# Fitting a minibinder to the strands of a DUF3224 protein

A site built mostly from β-strands poses a mixed chemical problem. Greasy side chains lie beside charged ones and beside backbone groups that can form hydrogen bonds, so a binder must cover the first without stranding the others. Here the site belonged to a DUF3224 domain-containing protein from Paraglaciecola, and the binder was a helical minibinder of 68 residues.

Target sequence: MQNLTGQFQIKDWQETTQSEYEEGKRSLAKVKLEYSGDIVGTSDLQYLLSYQADGSAEFVGFETIQASVNDISGYLILRHLGQFVNGVASSQFEIIQSSIDDNLIGLKGDFTSGENGVAGYTIHLN

Starting binder: MSRKRKKAEELAGLIARNFYLGLTPEEFELLVDVSYEEIERTGNLDVESYSFEERKEIHDRFKEKLKQ

This is the structural model for those sequences.
């Protein structure tokens, strides 16, 4: 089994508070990423984040990656479900649309943040 | 706590999230200090109006101070 792996770098992050409540808040983040590794390209991502009192967050989001995979260019749409705890972001995501290869649709993956705005991703091919 | 200091804490929190920084309390206070200096320099208390590039400059200055 050969997974697709690599890294992405945060290139832009604009976050606005949507609502506040006594022990937390909800924010919308518009994020731009740059992908390397088995996926090469750039993406636009929107997270909706629910912050808890301790500063941790849960988030959901949609990401559009303008990508090249195996020298085929197109886009991927990912749906994210993730969390942010003590400076570490992680997500379980699914590819819900692809113009690159129909066999990518429905595949699941994950990312875990490293340092300096970089995260490692894996997409599982089985 | 002063309004400027409160805004510096908010800006520092945003920067820590933007760059995936897992900071000790002491390190976070340093990031707050650097953010406060920027707020004093600019006079801008609107945390959300700082661009990503401006936040990256604060982040980079913080990293330099950590080396010391």
């Amino acid at each position: 089994m050969q997974n697709l792996t690599g890294q992405f770098q945060i290139k832009d992050w604009q976050e606005t508070t949507q609502s506040e409540y006594e022990e937390g808040k909800r924010s919308l983040a518009k994020v731009k990423l740059e992908y390397s590794g088995d996926i090469v390209g750039t993406s636009d991502l929107q997270y909706l984040l629910s912050y808890q009192a301790d500063g941790s967050a849960e988030f959901v989001g949609f990401e559009t990656i303008q990508a090249s995979v195996n020298d085929i260019s197109g886009y991927l749409i990912l749906r994210h479900l993730g969390q942010f705890v003590n400076g570490v972001a992680s997500s379980q995501f699914e590819i819900i649309q692809s113009s690159i290869d129909d066999n990518l649709i429905g595949l699941k993956g994950d990312f875990t943040s490293g340092e300096n705005g970089v995260a490692g991703y894996t997409i599982h091919l089985n | 706590m002063s309004r400027k200091r409160k805004k510096a804490e908010e800006l520092a929190g945003l920067i820590a999230r933007n760059f995936y920084l897992g900071l000790t309390p002491e390190e976070f206070e340093l990031l707050v200090d650097v953010s406060y200096e920027e707020i004093e320099r600019t006079g801008n208390l609107d945390v959300e109006s700082y661009s990503f590039e401006e936040r990256k400059e604060i982040h980079d200055r913080f990293k330099e101070k950590l080396k010391q």

All structures and effects on binding were computed from predicted interfaces, not measured. Each candidate carried substitutions in the binder and was compared with the working design, the best one up to that point.

## Serine in place of Asn18

The binder's Asn18, in helix 1, lay against target Trp13. Carrying serine, the candidate was predicted to bind more strongly, and it became the working design.

Serine kept that contact, while binder Tyr20 gained target Trp13 and lost Val118. The smaller side chain may have let the neighbouring ring settle closer to the tryptophan.

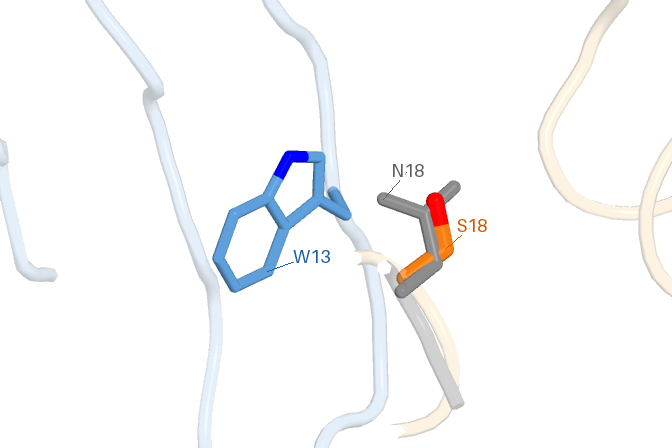
Serine in place of Asn18 beside target Trp13, with the old side chain gray, the new one orange and target residues blue. Throughout, dashed lines are the polar contacts of just the one model drawn; the discussion ignores those that don't recur across predictions.

## Asparagine in place of Tyr20

From the loop after helix 1, Tyr20 rested on target Ile10, Trp13, Ala89, Ser113 and Gly117. Asparagine left the modelled hold looser, so tyrosine stayed.

Only the contacts with Ser113 and Gly117 survived. A short amide probably could not cover the hydrophobic patch that the ring had filled.

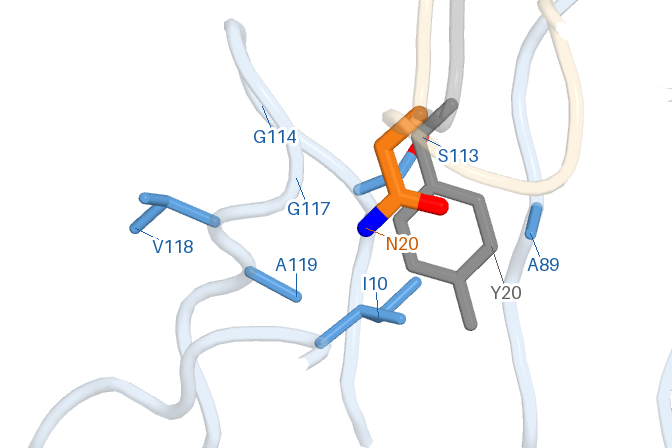
Asparagine in place of Tyr20, with target Ile10, Ala89, Ser113 and Gly117.

## Valine in place of Leu14, tyrosine in place of Arg17, valine in place of Ser18

Along helix 1, Leu14 touched target Glu15 and Ser18 touched target Trp13. Arg17 formed a salt bridge with target Glu15, hydrogen-bonded to Tyr51 and lay against Trp13 and Phe84, although its charge sat near that of Lys25. This candidate was predicted to bind far more weakly and was dropped.

It could not be placed reliably on the target, so no contacts explained the loss.

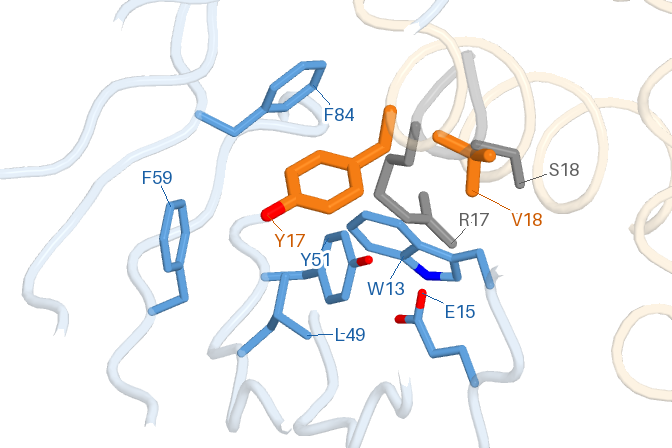
Tyrosine in place of Arg17 and valine in place of Ser18, with target Trp13, Glu15, Tyr51 and Phe84.

## Asparagine in place of Ser18, glutamate in place of Arg41, lysine in place of Arg55

Ser18 touched target Trp13, and Arg55 in helix 3 hydrogen-bonded to that residue's backbone. Arg41 in helix 2 had no lasting partner. Grafting on these substitutions loosened the predicted grip, and they were discarded.

Lysine preserved the hydrogen bond and glutamate made no regular contact. Binder Tyr20 traded target Trp13 for Val118 again, which made the returning asparagine a plausible cause, though it was not isolated here.

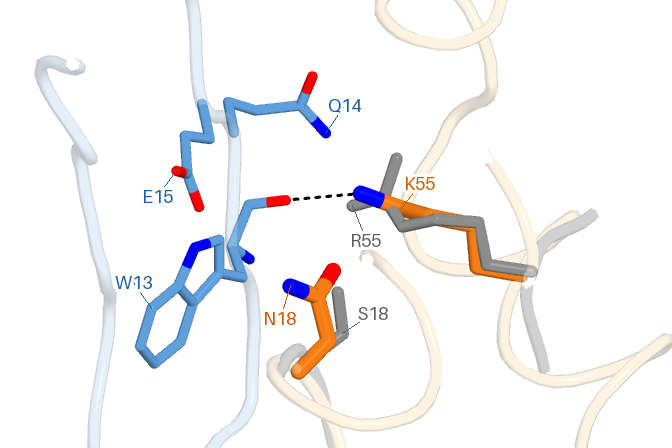
Asparagine in place of Ser18 and lysine in place of Arg55, with target Trp13, Gln14 and Glu15.

## Glutamate in place of Arg3

Arg3, early in helix 1, had no persistent contact with the target. Glutamate made the binder bind about the same in the prediction and was not kept.

It too stayed clear of the target, which probably explained why reversing the charge mattered little. Binder Tyr20 picked up target Phe84 without evident benefit.

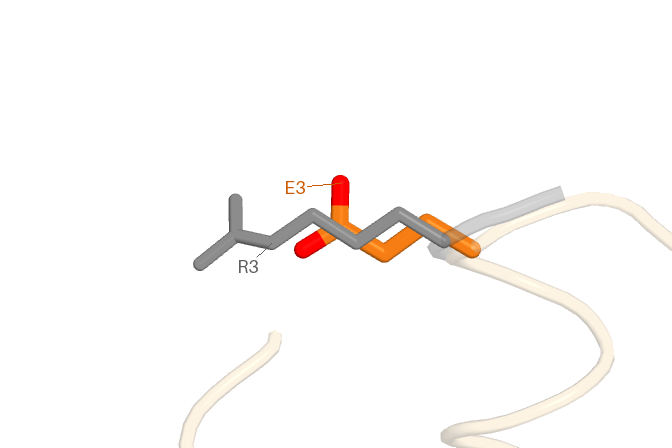
Glutamate in place of Arg3, with no target residue near enough to draw.

## Tryptophan in place of Tyr20, threonine in place of Glu48, histidine in place of Lys63

Tyr20 occupied the patch around target Ile10 and Trp13. Glu48, in a loop, lay against target Thr16 and hydrogen-bonded to Thr17, including its backbone. Lys63 in helix 3 grazed target Asn116. Computed binding held steady, and the working design stood.

Tryptophan reached further, to target Phe8, Phe84 and Phe111, and histidine still grazed Asn116. Threonine lost the Thr17 bonds, and binder Leu14 lost target Glu15. Gains and losses may have cancelled.

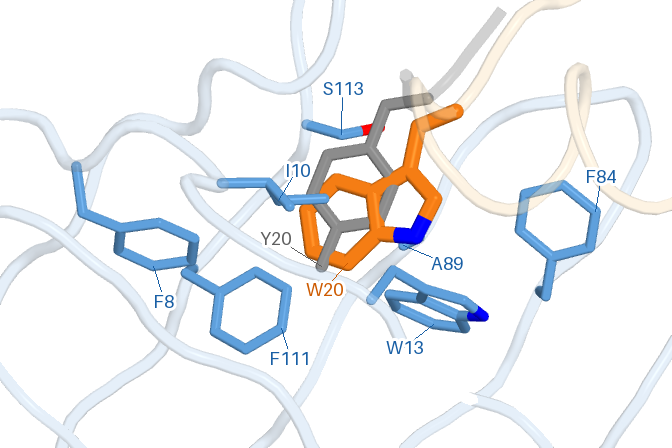
Tryptophan in place of Tyr20, with target Phe8, Ile10, Trp13, Phe84 and Phe111.

## Isoleucine in place of Leu14, arginine in place of Glu48, threonine in place of His59

Leu14 touched target Glu15, Glu48 held target Thr16 and Thr17, and His59 in helix 3 brushed target Asn116. Carrying these substitutions, the binder was predicted to be weaker, so they were dropped.

Isoleucine and arginine made only glancing contacts, and threonine made no lasting ones. The Thr17 bonds disappeared, and binder Ser18 and Tyr20 both lost target Trp13. Any of these losses could have contributed.

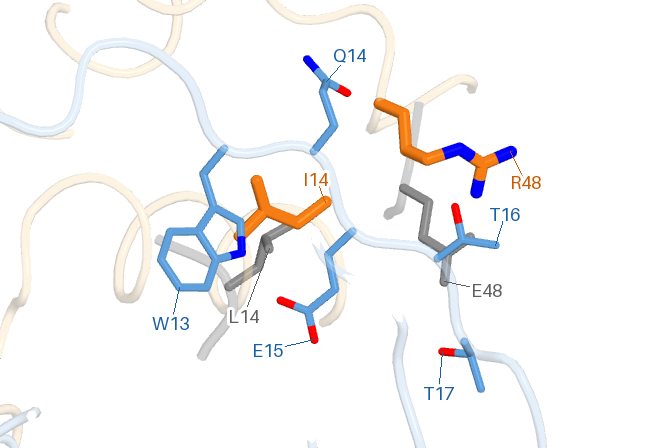
Arginine in place of Glu48 and isoleucine in place of Leu14, with target Trp13 through Thr17.

## Phenylalanine in place of Tyr20

Tyr20 still lay on target Ile10, Trp13, Ala89, Ser113 and Gly117. Phenylalanine left the modelled hold tighter and entered the working design.

The ring kept those partners and added target Phe8, Phe111 and Ala119. Burying a hydroxyl without a hydrogen-bond partner is costly, so removing it probably let the ring sit deeper in the patch.

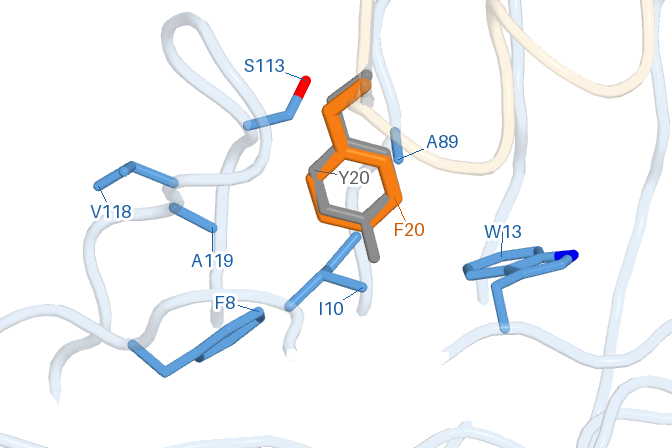
Phenylalanine in place of Tyr20, with target Phe8, Ile10, Trp13, Ala89 and Ala119.

## Tyrosine in place of Leu14, methionine in place of Ala16, serine in place of Gly22

Leu14 rested on target Glu15, Ala16 in helix 1 had no regular partner, and Gly22 in the loop grazed target Gly87. This candidate was predicted to bind more tightly, and all three substitutions were carried forward.

Tyrosine lay against Glu15 and hydrogen-bonded to its backbone. Methionine made no lasting contact, and serine skimmed target Asn86, Gly87 and Val88. The new bond offered a likely explanation, but the effects were not separated.

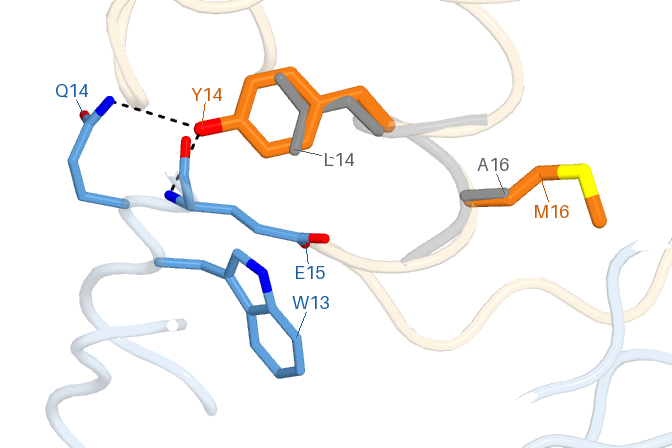
Tyrosine in place of Leu14 and methionine in place of Ala16, with target Trp13, Gln14 and Glu15.

## Arginine in place of Glu37

Glu37 in helix 2 did not engage the target. Grafting on arginine left the predicted grip essentially unchanged, and glutamate stayed.

Arginine found no partner either, suggesting that the position was too remote for its charge to matter.

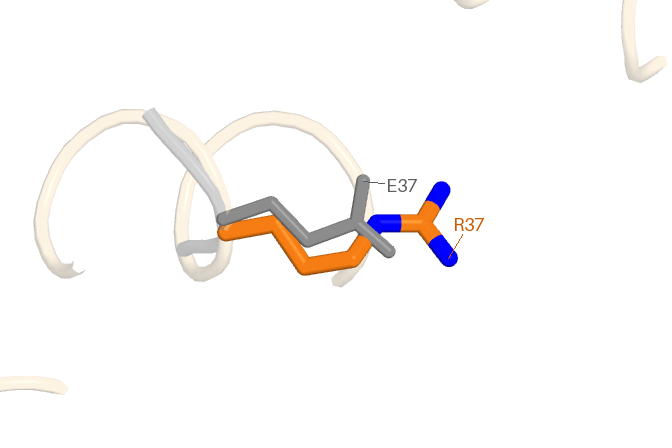
Arginine in place of Glu37, with no target residue close enough to show.

## Aspartate in place of Glu48, leucine in place of Phe52, valine in place of Lys63

Glu48 held target Thr16 and Thr17. Phe52 in helix 3 covered target Ile10, Lys11, Asp12 and Trp13, and Lys63 now hydrogen-bonded to target Asn116. These substitutions made the binder bind far worse in the prediction and were rejected.

No dependable binding geometry emerged. Shortening side chains at three separate contact points may have removed too much support at once.

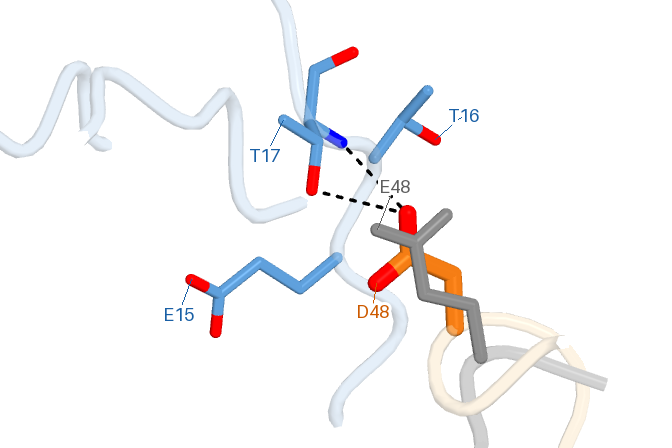
Aspartate in place of Glu48, with target Glu15, Thr16 and Thr17.

## Threonine in place of Ser18

Ser18 sat against target Trp13. With threonine, computed binding dropped, so serine was retained.

Threonine only brushed target Ile10 and Trp13, although binder Phe19 gained a backbone hydrogen bond with target Asn116. Together with the asparagine result, this suggested a space too tight for even an extra methyl group.

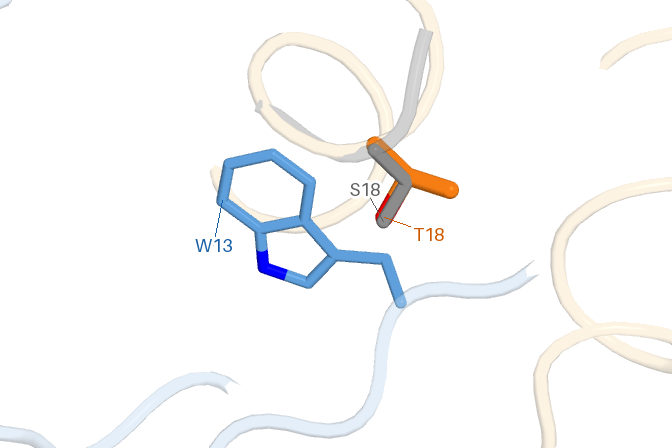
Threonine in place of Ser18 beside target Trp13.

## Isoleucine in place of Arg17, tyrosine in place of Phe19, methionine in place of Glu48

Arg17 bonded to target Glu15 and Tyr51, Phe19 at the end of helix 1 paired its backbone with target Gly117, and Glu48 bonded to target Thr17. Carrying these substitutions, the binder was predicted to be weaker, and it was set aside.

Tyrosine kept the backbone pairing and touched target Asn116. Isoleucine still lay against target Trp13, Tyr51 and Phe84, but neither it nor methionine kept the polar bonds. Those losses may have contributed, though none was isolated.

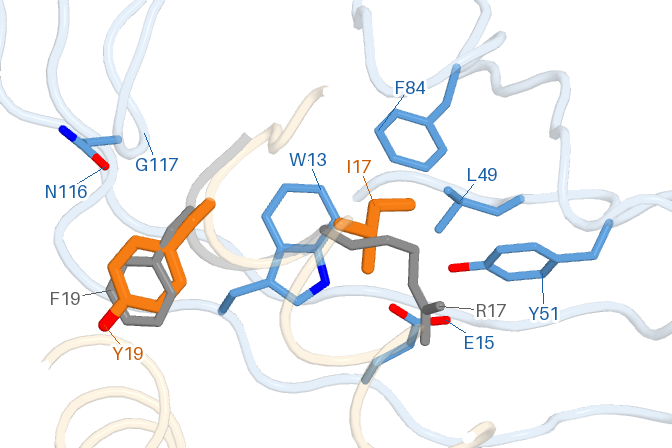
Isoleucine in place of Arg17 and tyrosine in place of Phe19, with target Glu15, Tyr51, Phe84, Asn116 and Gly117.

## Glutamine in place of Leu21, proline in place of Ser22, glutamate in place of Asp60

In the loop, Leu21 grazed target Gly87 and Asn116, while Ser22 skimmed target Asn86 through Val88. Asp60 in helix 3 had no regular partner. The substitutions left the modelled hold tighter, giving a new working design.

Glutamine formed a backbone-to-backbone hydrogen bond with Gly87 and also bonded to target Glu115, on which proline rested. Binder Met16 now reached target Phe84 and Gly87, and Phe19 paired with Asn116's backbone. Glu60 stayed uninvolved. Proline may have stiffened the loop in a shape that suited these bonds.

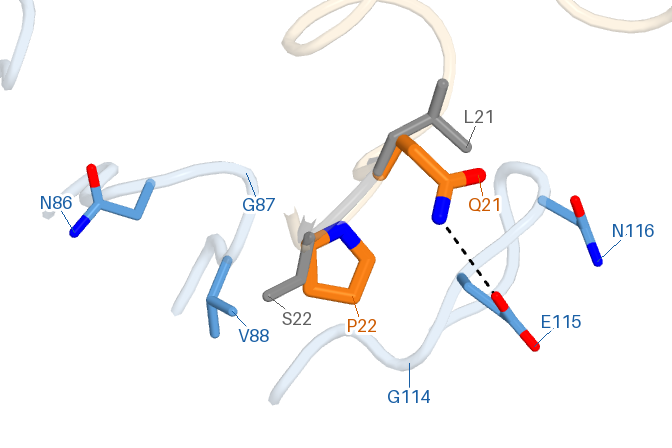
Proline in place of Ser22 and glutamine in place of Leu21, with target Asn86, Gly87, Val88, Glu115 and Asn116.

## Phenylalanine in place of Tyr14, leucine in place of Gln21, leucine in place of His59

Tyr14 bonded to the backbone of target Glu15, Gln21 bonded to target Gly87 and Glu115, and His59 lay against target Asn116. This candidate was predicted to bind more loosely and was discarded.

Phenylalanine still touched Glu15 but had no hydroxyl to bond with. Leu21 made only fleeting contacts, and Leu59 lost Asn116. Stripping polar groups from these positions probably cost useful interactions.

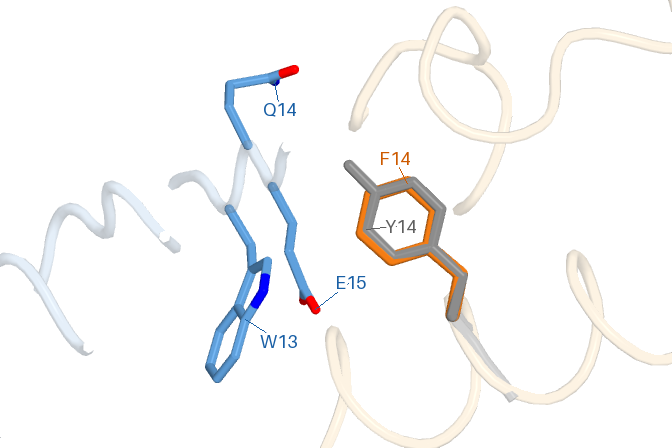
Phenylalanine in place of Tyr14, with target Trp13, Gln14 and Glu15.

## Asparagine in place of Tyr14

Tyr14 both covered target Glu15 and bonded to its backbone. Grafting on asparagine loosened the predicted grip, so tyrosine stayed.

Asparagine merely brushed target Trp13 and Glu15, and binder His59 lost target Asn116. Polarity alone seemed insufficient without the reach and surface of the ring.

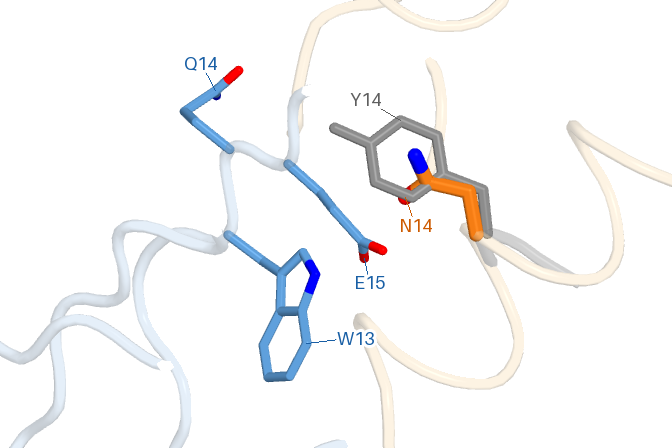
Asparagine in place of Tyr14, with target Trp13, Gln14 and Glu15.

## Serine in place of Arg17

Arg17 formed its salt bridge with target Glu15, bonded to Tyr51 and touched Phe84, still close to Lys25. Serine made the binder bind about the same in the prediction, and arginine was retained.

Serine touched only Phe84. Binder Met16 lost that residue, while Pro22 gained target Val88. Repulsion from Lys25 and the cost of shedding water may have offset arginine's bonds, so their loss was an unlikely sole cause of the earlier setbacks involving this position.

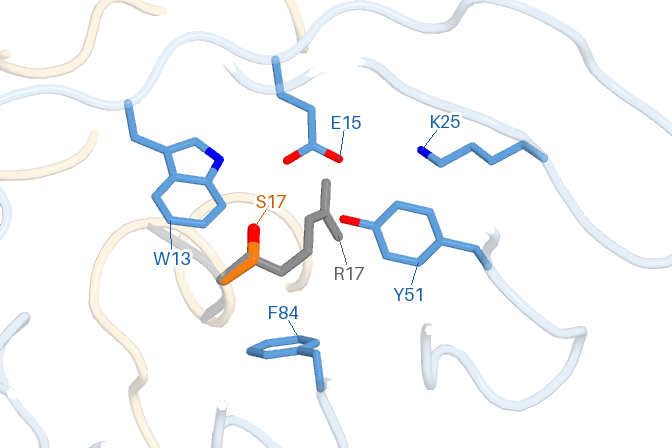
Serine in place of Arg17, with target Glu15, Lys25, Tyr51 and Phe84.

## Leucine in place of Met16, glutamate in place of Ser18, lysine in place of Arg55

Met16 lay on target Phe84, Asn86 and Gly87. Ser18 touched target Trp13, and Arg55 bonded to its backbone. Computed binding fell sharply, and the substitutions were rejected.

Leucine lost Phe84, lysine lost the backbone bond, and glutamate brought a negative charge near target Glu15. Binder Tyr14 and Arg17 lost their bonds to Glu15, and Phe20 lost Trp13. Crowding and repulsion at position 18 were plausible causes, but were not tested alone.

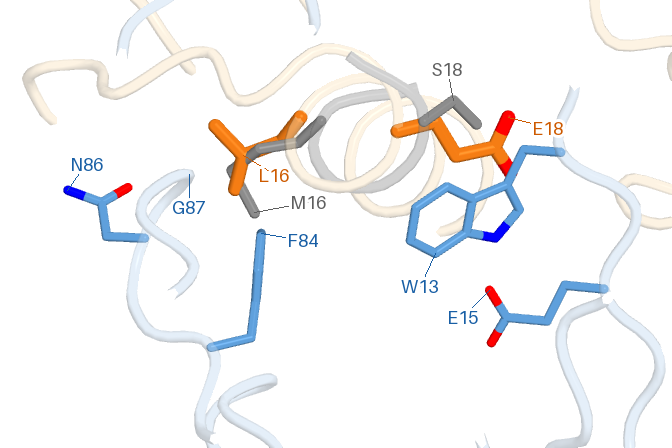
Leucine in place of Met16 and glutamate in place of Ser18, with target Trp13, Glu15, Phe84, Asn86 and Gly87.

## The resulting design

The best design overall was the candidate that introduced Gln21, Pro22 and Glu60, on top of Tyr14, Met16, Ser18 and Phe20. It was predicted to bind far better than the starting binder, with a confidently modelled interface.

Final binder: MSRKRKKAEELAGYIMRSFFQPLTPEEFELLVDVSYEEIERTGNLDVESYSFEERKEIHERFKEKLKQ

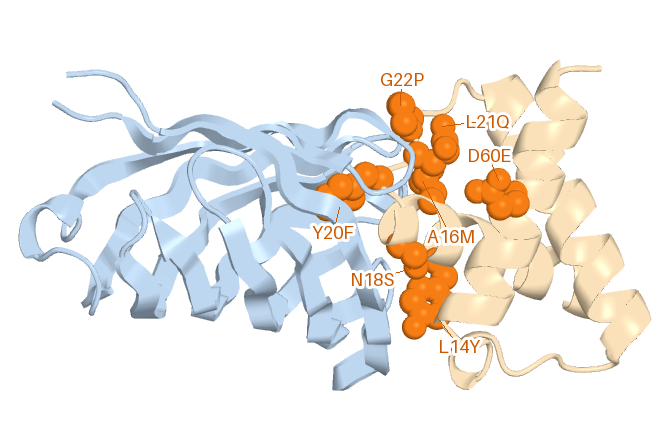
The final complex, with the target pale blue, the binder pale orange and the side chains that differ from the start as orange spheres.

## What this target wanted from a binder

The predictions favored an aromatic ring at binder position 20, preferably phenylalanine, in the patch formed by target Phe8, Ile10, Trp13 and Ala89. They favored a small residue, serine, at position 18 against target Trp13, and tyrosine at position 14 to reach the backbone of target Glu15. Gln21 and Pro22 were favored as part of a group, meeting target Gly87 and Glu115, while binder Met16 touched target Phe84 and Phe19 paired with the backbone of target Asn116 and Gly117.

Binder Glu48, Phe52, Arg55, His59 and Lys63 completed the interface and appeared worth keeping, although none was changed alone. Arg17 was replaceable by serine, and reversing the charge at binder position 3 or 37 made little predicted difference.

The predictions argued against short polar side chains at positions 14 and 20, and against larger or branched ones at position 18. With less certainty, they also disfavored a negative charge beside target Glu15 and the trimming of several contact residues at once.